# Replacements in a minibinder against Sigma-70 region 2

The target is Sigma-70 region 2 from Hydrogenobacter hydrogenophilus.

Target sequence: MLSFSAIHRIATRVAIKYPEYIRDEIYSAAVEGIVIALRRYDPTKGASIETFALAYAKGYAQKEWERWKKPFLSLDYEYESKDGTFTLAELLGKEDPELASVEYSSLVEKLAKEENEKKLLELLQEGHGIKECAKALGKSRVWVWKKLKKIKKRSQVLI

Starting binder sequence: NNEEVEFTEEQVEELADKILEKYAPDFSPSMKPIVKKILKRLIRVSKTMNEAIELGVLLIQLFR

All structures and binding outcomes here are computed predictions, not measurements.

Variant 1. The binder's third helix receives two replacements, E to D at position 54 and L to F at position 58. Predicted affinity rises, and this becomes the current lead. D54 keeps the salt bridge to target R39. Where L58 touched only target V35, the larger F58 also reaches M1, L38 and R39. That wider packing probably outweighs the loss of binder E51's bridge to R39 and binder L55's contact with target I36, though neither replacement is tested alone.

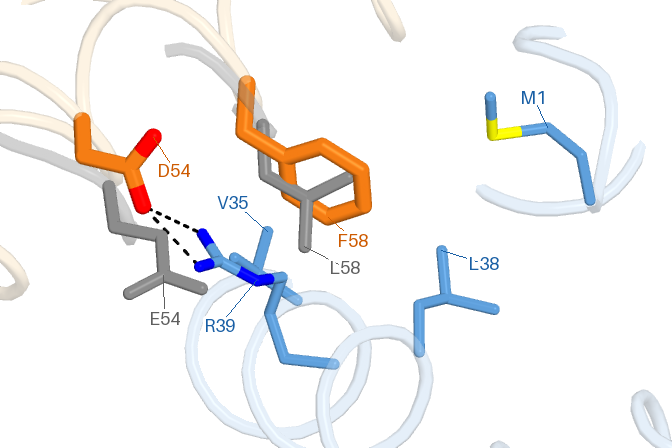
L to F at position 58 and E to D at position 54 near target M1, V35, L38 and R39, with old side chains gray, new ones orange and target residues blue. Here and below, any dashes link polar atoms that lie close in one sampled model; only those that persist from model to model count as bonds in the text.

Variant 2. The replacements are T to I at position 8, I to V at 38, L to I at 62 and F to M at 63. Predicted affinity falls, so the lead stays. Position 8 has no steady target contact, and V38 still packs against target S28 and V31. However, I62 keeps target I7 while losing M1 and L38, and M63 keeps F4 while losing V31. Binder M31 gains contact with F4, but thinner packing from the third helix plausibly costs more.

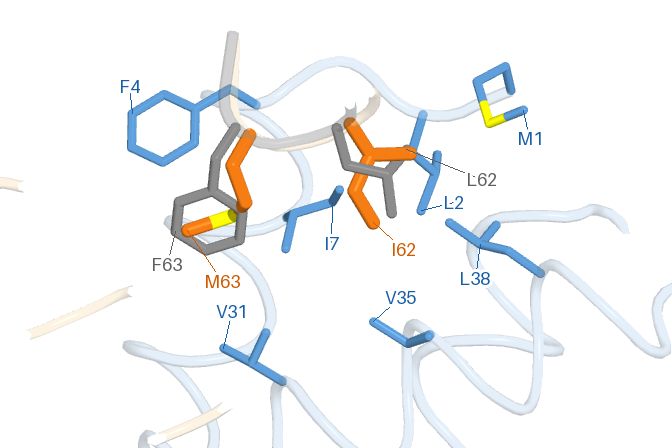
L to I at position 62 and F to M at position 63, near target M1, F4, I7, V31 and L38.

Variant 3. With E to K at position 6 and L to V at 62, predicted affinity falls sharply. No reliable bound arrangement emerges, and the lead is kept. Binder E6 had no steady target contact, whereas L62 lay against target M1, I7 and L38. Valine may be too short to span that hydrophobic patch.

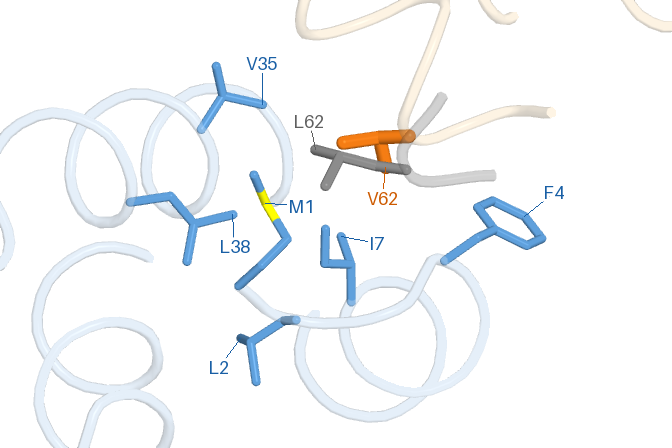
L to V at position 62, near target M1, I7 and L38.

Variant 4. Changing T to P at position 8 and R to A at 41 brings a large fall in predicted affinity, so neither is kept. Position 8 still makes no steady contact. Binder R41 lay along target S28, A29 and E32 and formed salt bridges with E32 and E64. Alanine cannot make these bridges, which may explain why the binder docks differently, with A41 against target Y27, S28 and V31.

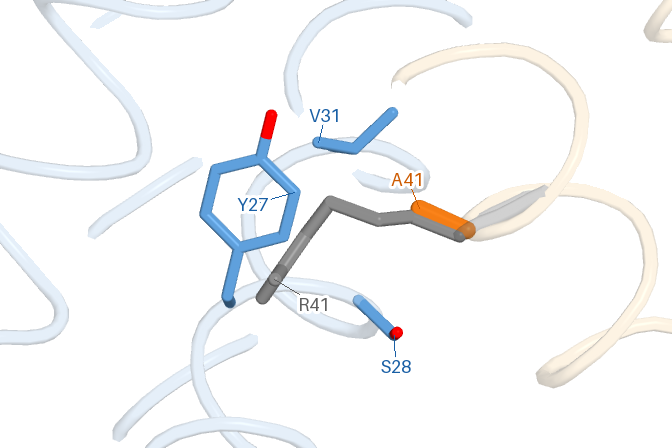
R to A at position 41 near target Y27, S28 and V31, with the old binder laid onto the new pose.

Variant 5. This variant combines R to K at position 41 with L to Y at 42. Predicted affinity drops steeply, the model cannot place the binder confidently, and the lead stands. Lysine keeps the charge but lacks arginine's broad guanidinium group, so it may not bridge both target E32 and E64. Tyrosine may also crowd target E32 and V35, where L42 packed.

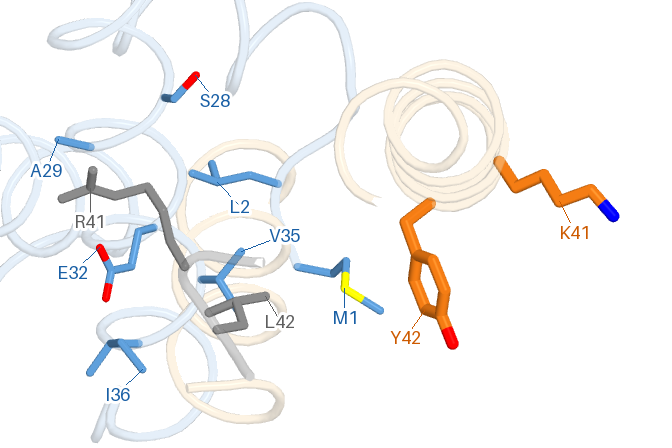
R to K at position 41 and L to Y at position 42, laid onto the lead's pose near target S28, A29, E32 and V35.

Variant 6. The binder takes E to K at position 21, V to R at 45, F to L at 58 and Q to E at 61. Predicted affinity holds about level, and the lead is unchanged. Positions 21 and 61 make no steady target contact. V45 only grazed target E32, while R45 forms a salt bridge with it, packs against I36 and hydrogen-bonds to Y60, although near the like-charged R40. Meanwhile L58 gives up target M1 and L38, binder D54 loses its bridge, and binder L55 and L59 regain some packing. Gains and losses may cancel.

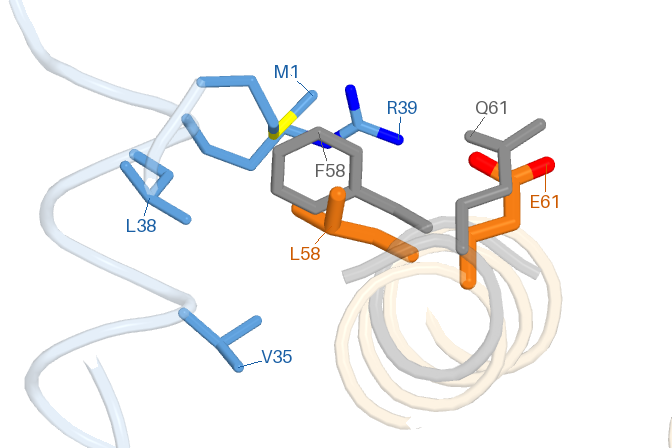
F to L at position 58 and Q to E at position 61, with target M1, V35, L38 and R39.

Variant 7. The replacements F to I at position 58 and L to Y at 62 send predicted affinity far below the lead's. The docking is uncertain, and both are dropped. The original side chains shared target M1 and L38. Branched isoleucine may cover this surface poorly, while tyrosine brings bulk and a polar hydroxyl to a hydrophobic spot.

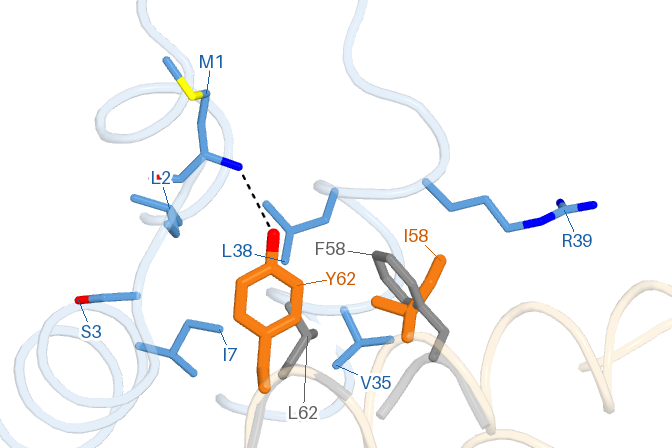
F to I at position 58 and L to Y at position 62, near target M1, I7, V35, L38 and R39.

Variant 8. After M to Q at position 31 and R to L at 41, predicted affinity falls heavily. No dependable complex is found, and the lead remains. Binder M31 only brushed target F4, so the likelier cause is leucine, which offers no charge to target E32 and E64.

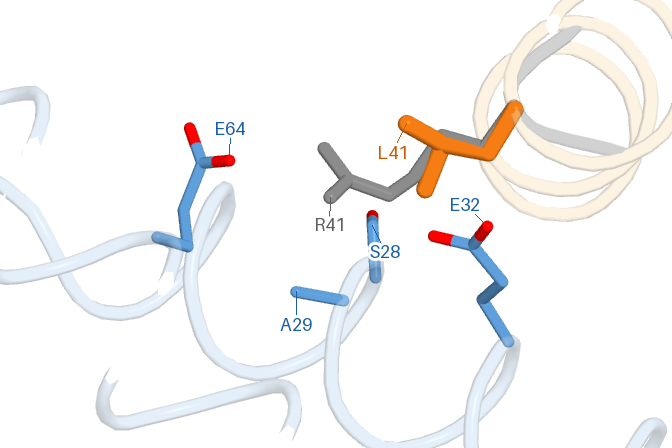
R to L at position 41, laid onto the lead's pose near target S28, A29, E32 and E64.

Variant 9. Here the replacements are R to F at position 41 and D to W at 54. The fall in predicted affinity is large, with no trustworthy placement, and the variant is set aside. Both original residues formed salt bridges, R41 with target E32 and E64, and D54 with target R39. Neutral rings probably suit these charged partners poorly.

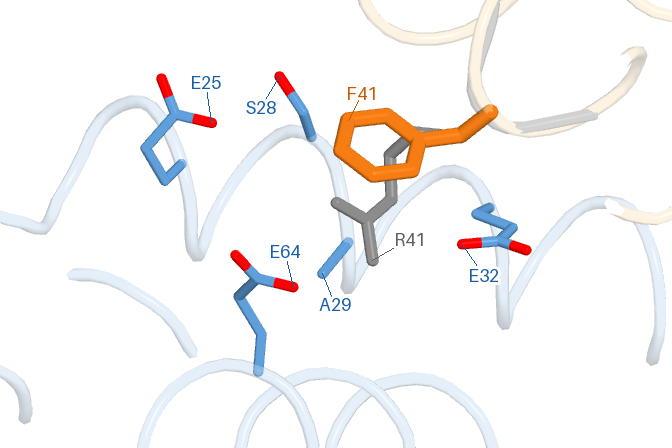
R to F at position 41, laid onto the lead's pose near target E25, S28, A29, E32 and E64.

Variant 10. Pairing V to R at position 45 with L to W at 55 raises predicted affinity, making this the current lead. R45 again engages target E32, I36 and Y60, despite nearby R40. L55 touched only target R39, whereas tryptophan's broad ring also covers V35 and I36. Binder L62 picks up V35, while binder L42 loses E32. Unlike in variant 6, R45 now comes with F58 retained and W55 added, but each replacement's share is unknown.

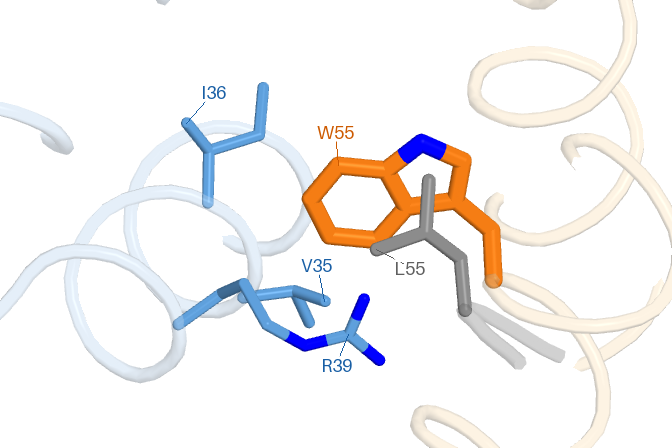
L to W at position 55, near target V35, I36 and R39.

Variant 11. The replacements are N to S at position 1, K to Q at 18, I to L at 19 and P to A at 33. Predicted affinity rises, and all are carried forward in the current lead. None touches the target steadily before or after, and binder L62 loses target V35, so contacts do not explain the gain. Alanine may steady the second helix better than proline, but that is conjecture.

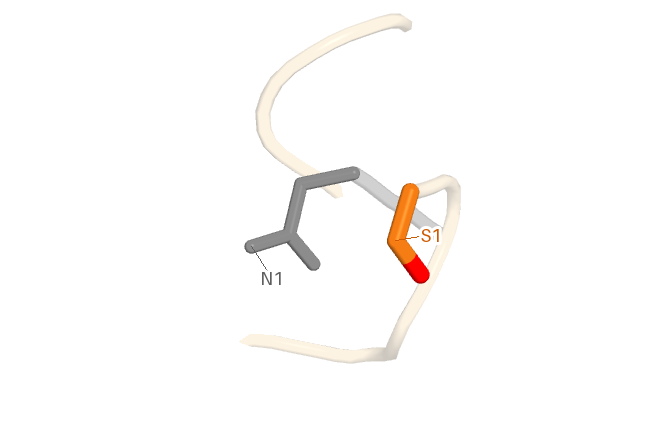
N to S at position 1, with no target residue close enough to draw.

Variant 12. This variant carries E to R at position 9, D to L at 54, F to Y at 58 and F to H at 63. Predicted affinity plunges, the binding position is unresolved, and the lead holds. Binder E9 had no steady contact, but L54 cannot form a salt bridge with target R39. Y58 and H63 also bring polar groups to surfaces that phenylalanines covered, including target L38 and F4. Any of these could contribute.

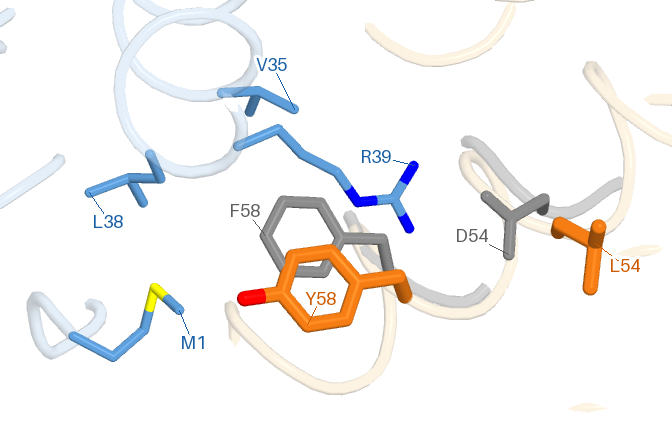
F to Y at position 58 and D to L at position 54, laid onto the lead's pose near target M1, V35, L38 and R39.

Variant 13. With E to N at position 9, I to H at 38, L to N at 42 and R to S at 45, predicted affinity falls a long way. The model settles on no convincing complex, so the lead stays. Binder I38 packed against target S28 and V31, and L42 against V35. Polar replacements probably suit those valines badly, and serine cannot reproduce R45's bridge to target E32.

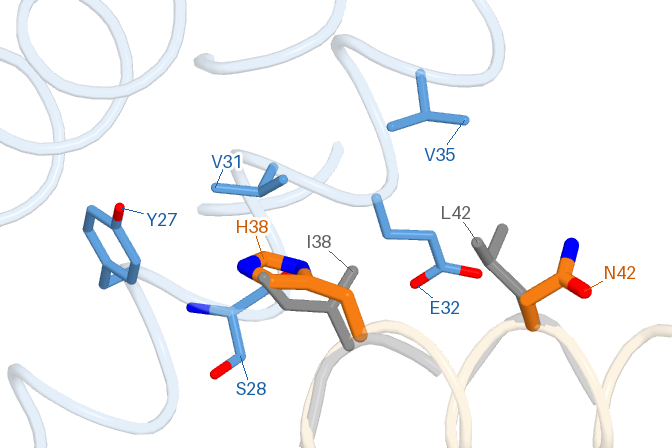
I to H at position 38 and L to N at position 42, laid onto the lead's pose near target S28, V31, E32 and V35.

Variant 14. Replacing R with L at position 45 and F with Y at 58 lowers predicted affinity greatly. The pose is unreliable, and neither is retained. Leucine cannot make R45's polar contacts with target E32 and Y60. Yet earlier leads managed with valine there, so suspicion also falls on Y58's hydroxyl near target M1 and L38.

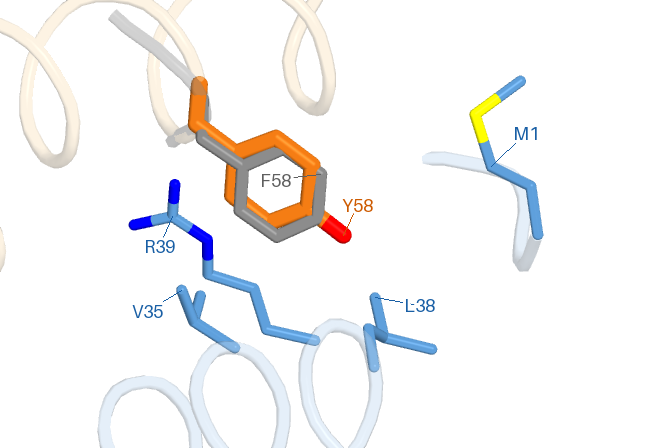
F to Y at position 58, near target M1, V35, L38 and R39.

Variant 15. The binder takes R to S at position 45 and F to A at 63. Predicted affinity falls steeply, leaving the lead in place. S45 merely skims target E32, losing the bridge and the contacts with I36 and Y60. A63 keeps target F4 but loses V31. Binder I38 also loses target S28, and binder L62 trades I7 for V35, suggesting a looser fit along both helices.

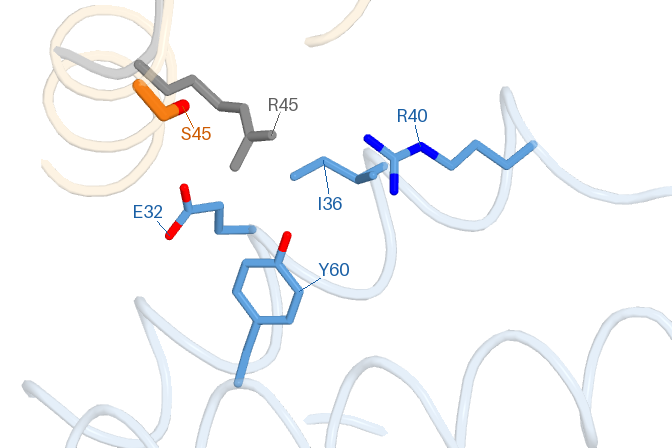
R to S at position 45, near target E32, I36, R40 and Y60.

Variant 16. The replacements are I to H at position 38 and R to K at 45. Predicted affinity ends far lower, without a credible docking, and the lead is retained. Lysine preserves the charge facing target E32 but may miss Y60. Histidine, also present in variant 13, may fit poorly against target S28 and V31, where isoleucine and valine both packed.

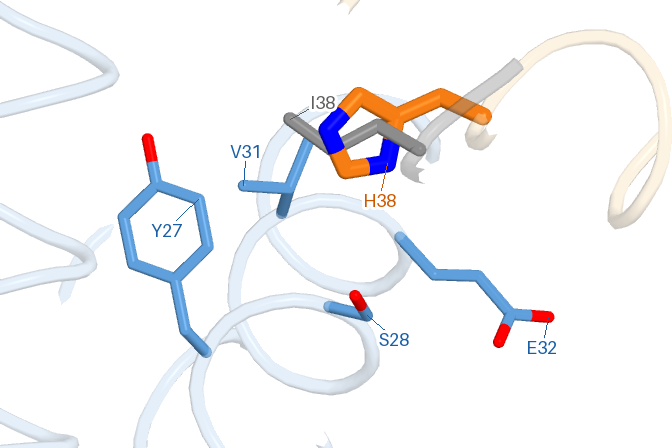
I to H at position 38, near target Y27, S28, V31 and E32.

Variant 11 is the best design overall, with a confidently modelled interface and predicted affinity far above the starting binder's.

Final binder sequence: SNEEVEFTEEQVEELADQLLEKYAPDFSPSMKAIVKKILKRLIRRSKTMNEAIDWGVFLIQLFR

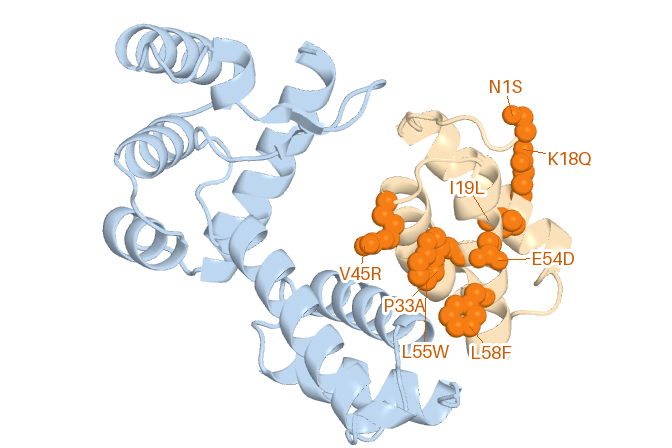
The whole final complex, with the target pale blue, the binder pale orange and side chains that differ from the start as orange spheres.

For this target, the predictions favor broad hydrophobic packing bordered by matched charges. On the binder's third helix, W55 and F58 supply large rings over target M1, V35, I36, L38 and R39, while L62 and F63 cover M1, F4, I7, V31 and L38. On the second helix, aliphatic I38 and L42 meet target V31 and V35, and M31 meets F4.

The favored charges are binder R41 facing target E32 and E64, R45 facing E32 and Y60, K37 facing E25, and an acidic residue at 54 facing R39. Every variant that replaces R41, even with lysine, has far lower predicted affinity. The predictions also argue against shrinking positions 62 and 63, or putting polar groups at 38, 42, 58, 62 or 63. Because replacements always come in combination, these preferences remain inferences.